Changing a nanobody against a bacterial DUF1952 protein

The target is a bacterial DUF1952 domain-containing protein: MDRGSKRPSRRTIVREMRGIPFFLLREYLEELGGTATRDDRVEGPGWRADLERMEPFRIGSLSVGQTKITLEMEDHLVDDFMERFSLKTLRAGA

The starting binder is this nanobody, numbered sequentially along its chain: EVQLVESGGGLVQAGGSLRLSCVASGIDIRTSAMAWYRQPPGNERDWVATIYKGRISYADSVKGRFTVSRDNAKNTLYLQMNSLEPEDTATYYCWDEIQGIWGQGTLVTVSS

This is the structural model for those sequences.
Amino acid sequence: MDRGSKRPSRRTIVREMRGIPFFLLREYLEELGGTATRDDRVEGPGWRADLERMEPFRIGSLSVGQTKITLEMEDHLVDDFMERFSLKTLRAGA
Amino acid sequence: EVQLVESGGGLVQAGGSLRLSCVASGIDIRTSAMAWYRQPPGNERDWVATIYKGRISYADSVKGRFTVSRDNAKNTLYLQMNSLEPEDTATYYCWDEIQGIWGQGTLVTVSS
């Protein structure tokens, strides 16, 4: 196995998630193989997610949370990870 | 019906302390994601702190000065605010992130 100085290409993926609580998004990332290394950061093999709270979005008399997720991820992980992430957030969202 | 009622706000000099309370009814705060937000005069609501299960998170601007706690027997969320600065002047709101419900707010004024 060649162990040169090459590193896998990485992508940055940004999503603004509405209607899913901050703590739940963090739990989803942990279920996808990550470990919370900070309150607002989850790290897994070859990927890192940073979470940023945004102003809650108002719907009538109620408000829902908004969270910005910034994923830094090795390219070869993206398709599978994003598919699994999308399935978790689809089931949680309204 | 879920209700959240904040209290404990008032006028305090810079460097002082206040403890805010948020009494919840209609929910069990042990199983909810509870947060404190604040709205400075003429500005949007800013996140202050959240407590969920055993995890507490704070905004950088209040870390080390503010402490969140709960009294489960009284179904009450607290915000202990120390080393207050004029920039902490705001209406403070309790928020149940799961239910999407806000309290009515309690005004904190920090004079220089």

Every structure and outcome here is a computed prediction, and none has been measured in an experiment.

Could changing the binder's Ser57 to Arg, Ile98 to Val and Gly100 to Ala boost its predicted affinity? The starting design, our first template, has no reliable placement on the target, so we cannot say what these residues touch. No, the changes are expected to reduce binding. The variant cannot be placed either, leaving no contacts to explain the result.

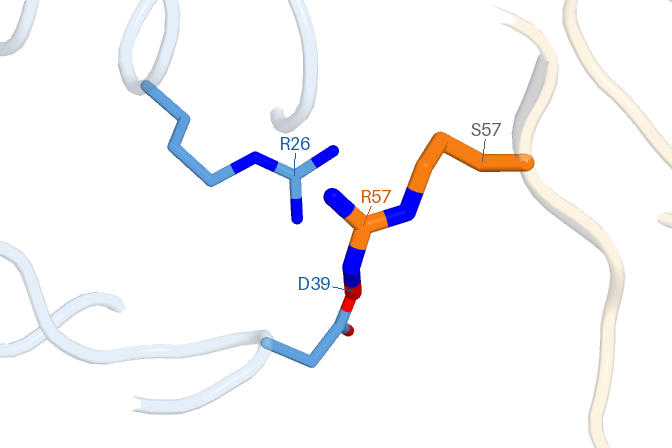
Ser57 to Arg near target Arg26 and Asp39, with the old binder laid onto the new pose, the old side chain gray, the new one orange and target residues blue. Each close-up shows one of several predicted models, with close polar atoms joined by dashes; the text counts only contacts that most of the models share.

Does the binder do better with Arg55 to Leu, in CDR2, where the old contacts are likewise unknown? Yes, it is predicted to bind better. It now takes a defined position, with Leu55 against target Phe23 and Arg26. In this setting, trading a positive charge near Arg26 for a nonpolar group beside an aromatic ring plausibly helps. This variant becomes the template.

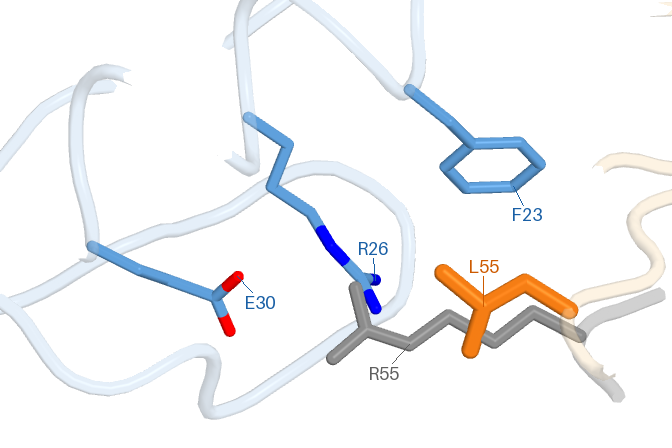
Arg55 to Leu, with target Phe23, Arg26 and Glu30.

Which way does computed affinity shift with Gly54 to Asp and Ser57 to Asp? Gly54 makes no lasting contact, while Ser57 touches target Phe23 and Asp39 and hydrogen-bonds to target Arg53. Downward, most likely. Asp57 forms a salt bridge with that arginine but sits near the negative Asp39, and binder Glu97 loses its hydrogen bond to the backbone of target Phe22. These costs may outweigh the new bridge.

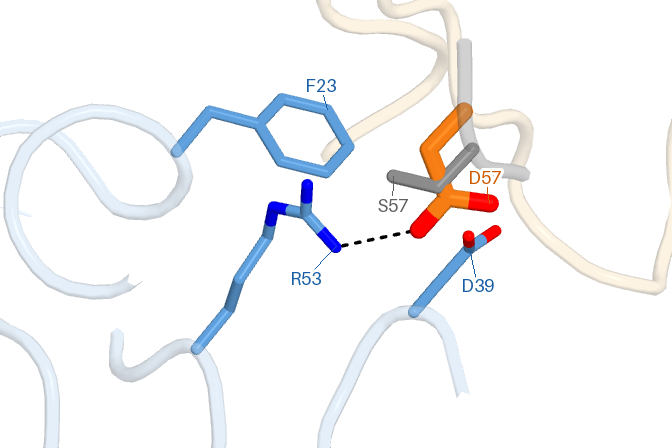
Ser57 to Asp, with target Phe23, Asp39 and Arg53.

Say we make only Ser57 to Asp, again replacing the hydrogen-bond partner of target Arg53. Gain, loss, or no real change? A predicted loss, and the binder's position becomes uncertain. Asp57 alone is therefore unfavorable in this template, perhaps through repulsion from target Asp39.

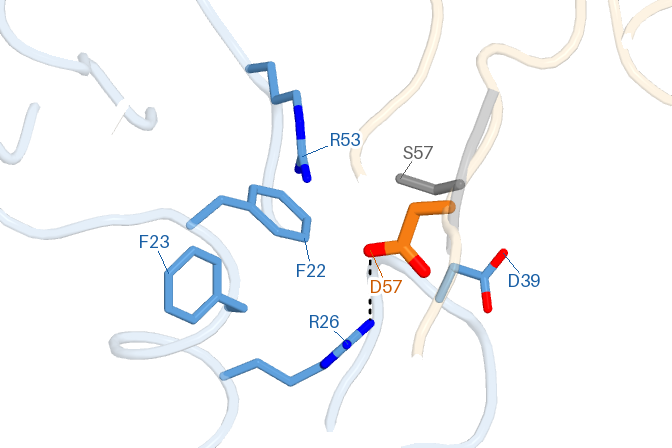
Ser57 to Asp, with target Phe22, Phe23, Arg26, Asp39 and Arg53.

In CDR3, Glu97 rests against target Pro21 and hydrogen-bonds to the backbone of target Phe22. Would Glu97 to Val be expected to raise or lower binding? Lower it, most likely by a lot. No dependable arrangement of the complex remains. Valine's short, nonpolar side chain cannot accept a hydrogen bond, so the change probably removes an anchor.

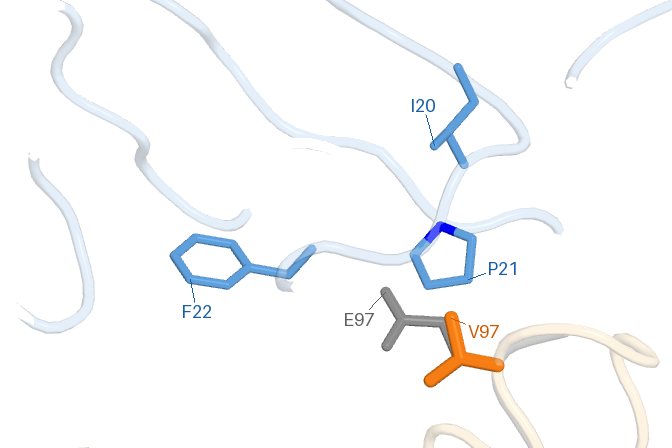
Glu97 to Val, laid onto the template's pose, with target Ile20, Pro21 and Phe22.

Does Leu55 to Arg, together with Tyr58 to Asp, strengthen the binder's modelled hold? Leu55 lies against target Phe23 and Arg26, and Tyr58 has no regular partner. No, predicted binding gets much weaker, and the binder has no clear placement. This template may depend on the leucine's packing, though either change could contribute.

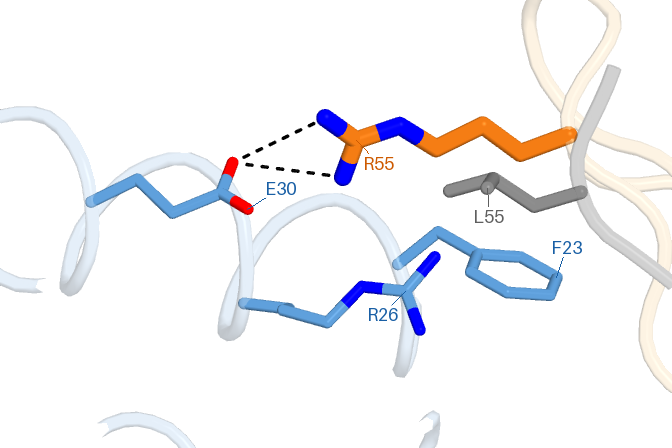
Leu55 to Arg, with target Phe23, Arg26 and Glu30.

Could Tyr58 to Asp with Ile98 to Val boost predicted affinity? Of the two old residues, only Ile98 consistently touches the target, at Pro21. No, binding is expected to fall sharply, and the complex is no longer well defined. Valine may reach the proline less well, or Asp58 may bring an unfavorable charge, but the pair does not separate these explanations.

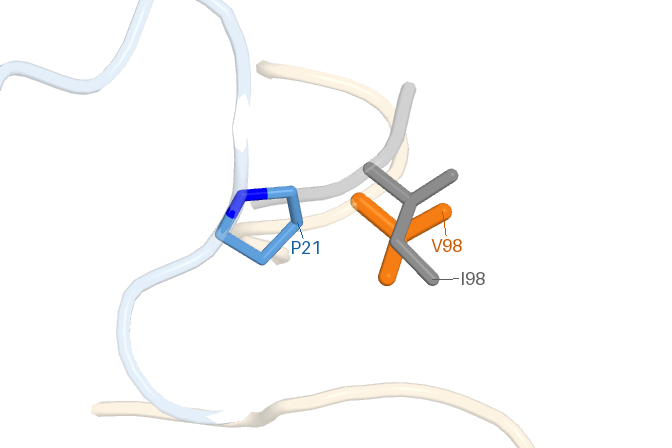
Ile98 to Val, with target Pro21.

Is the binder predicted to bind better with Tyr52 to His, Ser57 to Asp and Gln99 to Arg? Tyr52 touches target Phe23 and hydrogen-bonds to target Glu27, Ser57 meets target Phe23, Asp39 and Arg53, and Gln99 grazes target Leu62. Yes, the prediction is better, and all three changes enter the template.

His52 keeps the Phe23 contact without the hydrogen bond, and Arg99 still only brushes Leu62. Asp57 forms salt bridges with both target Arg26 and Arg53, although it remains against Asp39. Elsewhere, binder Ala33 leaves target Pro21 and joins binder Ile98 on Phe23, binder Thr50 leaves that ring, and binder Lys53 loses its salt bridge to Glu27. Since Asp57 alone is unfavorable, its companions may permit a shifted fit in which it reaches both arginines. No single change can take the credit.

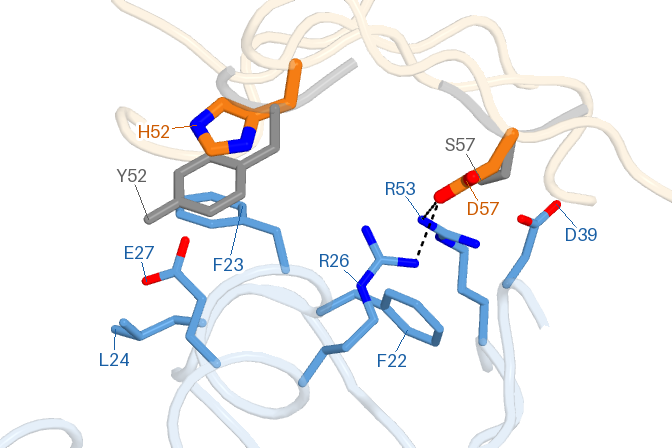
Ser57 to Asp and Tyr52 to His, with target Phe23, Arg26, Glu27, Asp39 and Arg53.

In which direction do Ala33 to Val, Gly100 to Ser and Ile101 to Leu move computed affinity? Ala33, in CDR1, touches target Phe23, Gly100 shares a backbone-to-backbone hydrogen bond with target Ser63, and Ile101 leans on target Leu62. Predicted affinity drops steeply, and the binder loses its defined position. Extra bulk at 33 or 100 may crowd a close fit, and leucine's different branching could also matter.

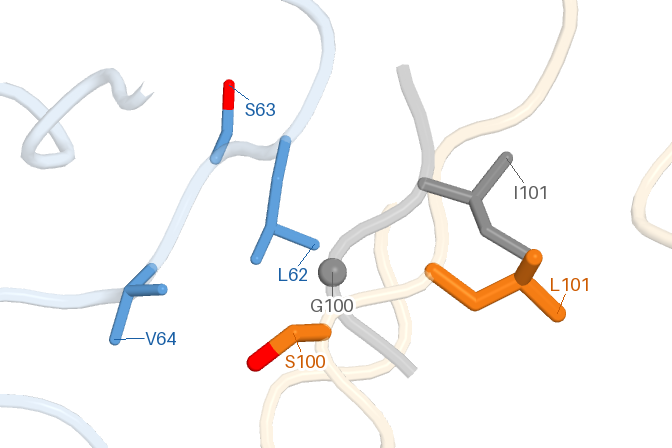
Gly100 to Ser and Ile101 to Leu, with target Leu62, Ser63 and Val64.

Suppose we change His52 to Leu and Glu97 to Phe, replacing one residue on target Phe23 and another on target Pro21 and Phe22. Gain, loss, or no real change? A large predicted loss, with no trustworthy placement. Like valine, phenylalanine cannot supply the glutamate's hydrogen bond, which may explain the result, although Leu52 could add to it.

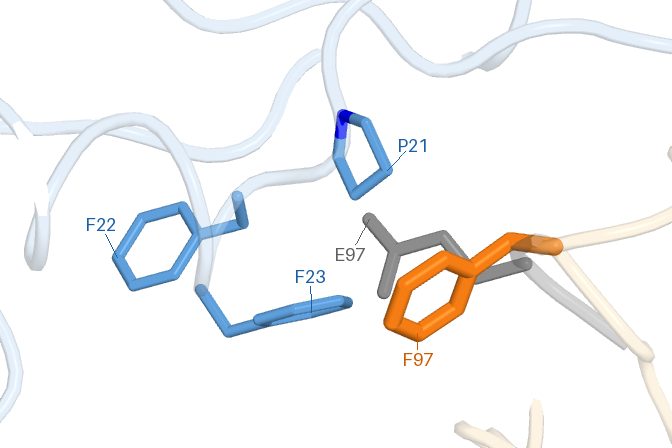
Glu97 to Phe, laid onto the template's pose, with target Pro21, Phe22 and Phe23.

Would Gly54 to Asp alone, at a position with no lasting target contact, be expected to raise or lower binding? Neither; predicted binding stays about level. Asp54 finds no regular partner either, which presumably is why its charge matters so little. The template keeps glycine.

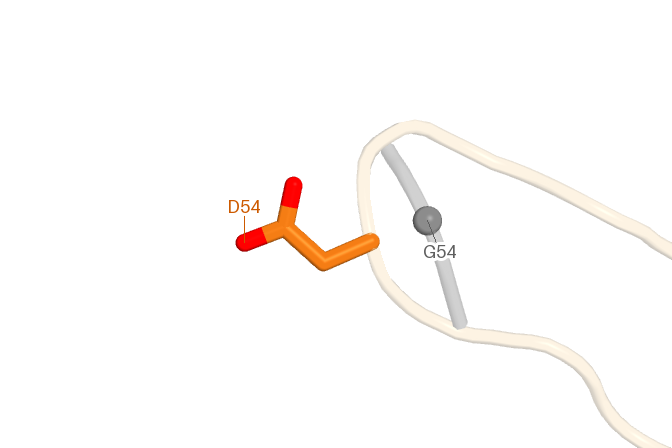
Gly54 to Asp, with no target residue near enough to draw.

Do His52 to Val, Trp95 to Ile and Gly100 to Trp tighten the predicted hold? His52 touches target Phe23, Trp95 spreads over target Pro56, Ser63, Val64 and Gly65, and Gly100 bonds to the Ser63 backbone. No, modelled binding is far weaker, and the binder's location is unresolved. Isoleucine probably cannot cover the same surface as the broad indole ring, while tryptophan at 100 may obstruct the backbone pairing. The separate effects are unknown.

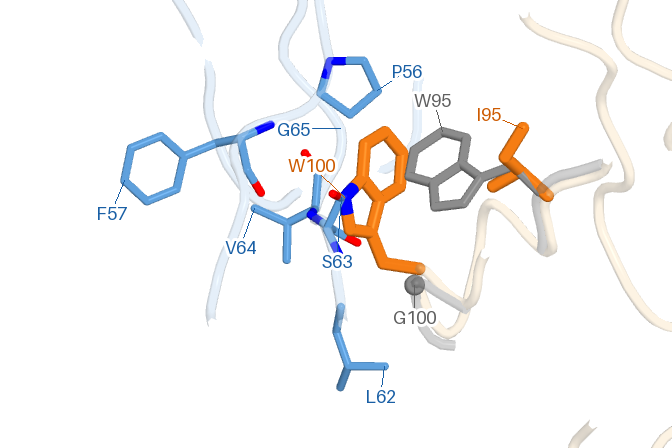
Gly100 to Trp and Trp95 to Ile, laid onto the template's pose, with target Pro56, Leu62, Ser63, Val64 and Gly65.

Could Ala33 to Gly, Asp57 to Ser and Gly100 to Arg improve modelled affinity? The old residues meet target Phe23, target Arg26, Asp39 and Arg53, and target Ser63, respectively. No, the changes are expected to reduce binding greatly, and no convincing complex emerges. Giving up a packing methyl group, two salt bridges and glycine's flexibility could each be costly.

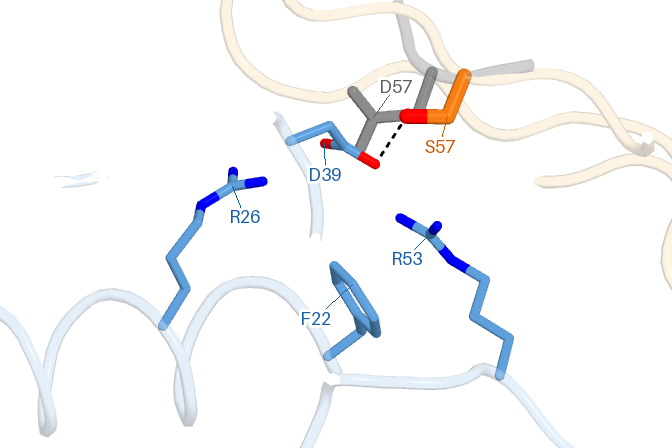
Asp57 to Ser, with target Phe22, Arg26, Asp39 and Arg53.

Is computed binding better with Asp57 to Asn, Trp95 to Tyr and Glu97 to Ile? Asp57 pairs with the two target arginines, Trp95 covers the patch around target Pro56 and Val64, and Glu97 holds the backbone of target Phe22. No, it is predicted to be far worse, with the placement in doubt. Asparagine keeps the shape without the charge, and tyrosine offers a smaller ring, but losing the hydrogen bond at 97 might be enough by itself.

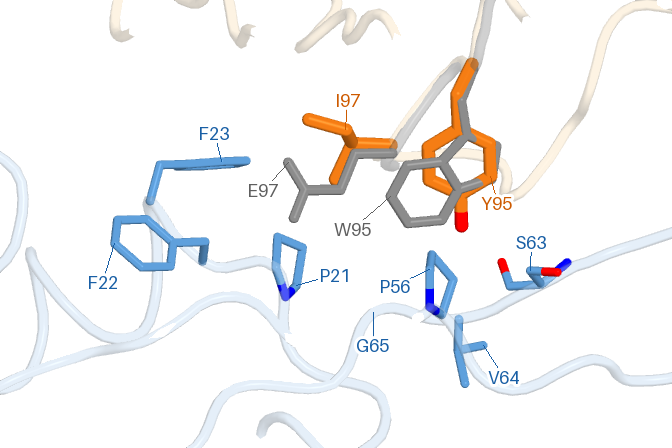
Trp95 to Tyr and Glu97 to Ile, laid onto the template's pose, with target Pro21, Phe22, Pro56, Ser63 and Val64.

Ile98 sits against target Phe23 in this template. Which way does Ile98 to Val shift predicted affinity? In neither direction; it is likely about unchanged. Val98 still reaches the ring, so the extra carbon seems dispensable here. The template retains isoleucine.

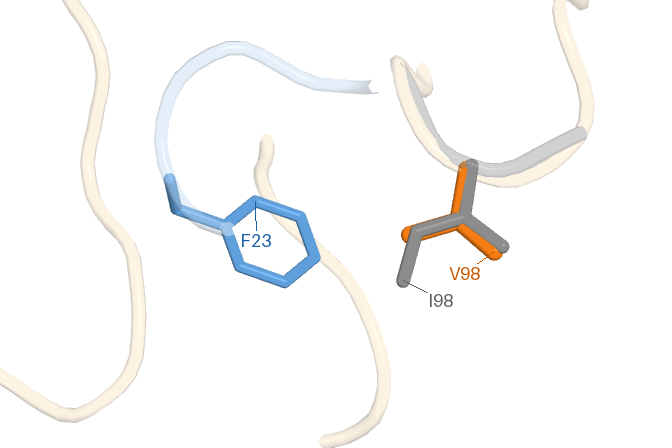
Ile98 to Val, with target Phe23.

Say we introduce Ala33 to Pro, Arg99 to Lys and Gly100 to Leu, where the old residues touch target Phe23, skim target Leu62 and bond to target Ser63. Gain, loss, or neither? A heavy computed loss, leaving no settled position. Lysine preserves the charge at a marginal contact, so suspicion falls more on proline's rigid backbone or leucine's bulk.

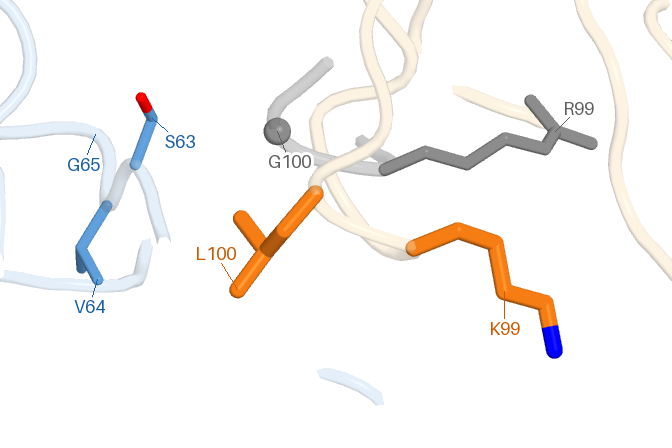
Gly100 to Leu and Arg99 to Lys, with target Ser63, Val64 and Gly65.

Would Ala33 to Tyr with Glu97 to Ile be expected to raise or lower binding? Between them, the old residues contact target Pro21, Phe22 and Phe23. Lower it substantially, most likely, and the binder cannot be reliably positioned. Once more a nonpolar residue replaces the hydrogen-bonding glutamate, and tyrosine may be too large for alanine's space.

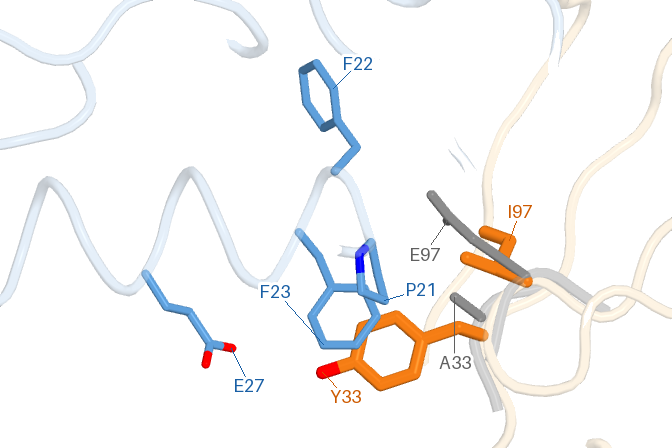
Glu97 to Ile and Ala33 to Tyr, laid onto the template's pose, with target Pro21, Phe22, Phe23 and Glu27.

Do Leu55 to Arg and Tyr58 to Asp strengthen the modelled hold of the present template, in which neither old residue keeps a contact with the target? Yes, predicted binding strengthens, and both changes are kept. Arg55 lies against target Arg26, and Asp58 is near target Asp39. Both pairings put like charges together, so the contacts do not explain the gain. The same changes do far worse in the earlier template, perhaps because Leu55 has packing to lose there.

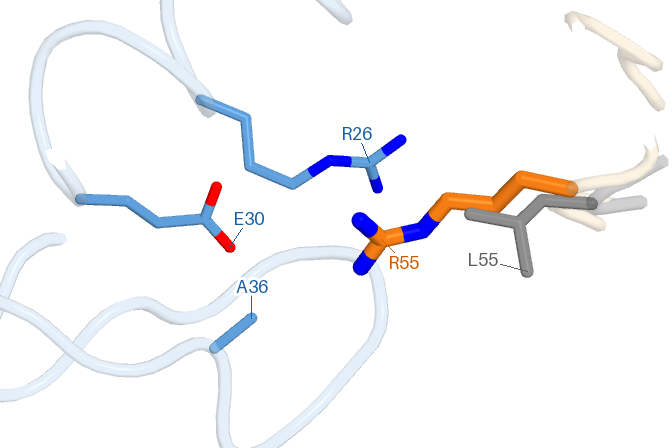
Leu55 to Arg, with target Arg26, Glu30 and Ala36.

This variant is the best overall, and is predicted to bind far better than the start. It carries Tyr52 to His, Ser57 to Asp, Tyr58 to Asp and Gln99 to Arg, with position 55 back at its original arginine: EVQLVESGGGLVQAGGSLRLSCVASGIDIRTSAMAWYRQPPGNERDWVATIHKGRIDDADSVKGRFTVSRDNAKNTLYLQMNSLEPEDTATYYCWDEIRGIWGQGTLVTVSS

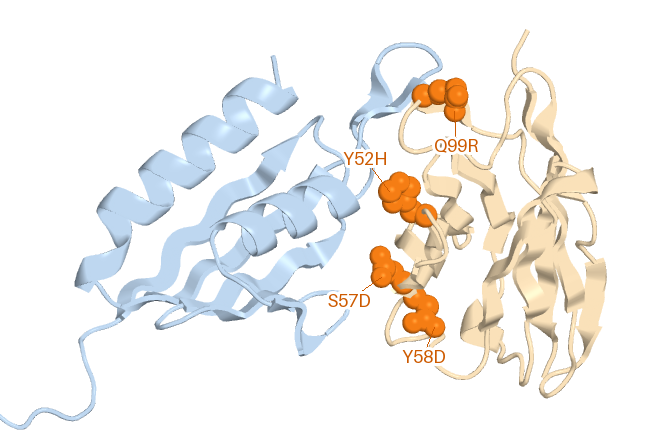
The whole final complex, with the target pale blue, the binder pale orange and side chains that differ from the start as orange spheres.

What, then, does this target want from a binder? In CDR3, the predictions favor glutamate at 97 to hydrogen-bond with the backbone of target Phe22, the requirement most clearly shown by a single change. They also favor a broad aromatic tryptophan at 95 over target Pro56, Ser63 and Val64, and glycine at 100 against the Ser63 backbone, although that evidence comes from combined changes. Around target Phe23, the favored binder has a small alanine at 33, histidine at 52, and isoleucine or valine at 98. Aspartate at 57 bridges target Arg26 and Arg53, but is favored only in the company of His52 and Arg99. The framework, never varied, adds Tyr37 and Trp102 on target Pro56, Trp47 on target Arg53, and a salt bridge from Lys63 to target Asp39.

The predictions argue against nonpolar residues at 97 and, less directly, against enlarging Gly100, shrinking Trp95 or replacing Ala33. Aspartate at 54 offers no expected gain. Arg55 with Asp58 is favored only once His52, Asp57 and Arg99 are present, so charges in CDR2 are best judged together with the rest of the binder.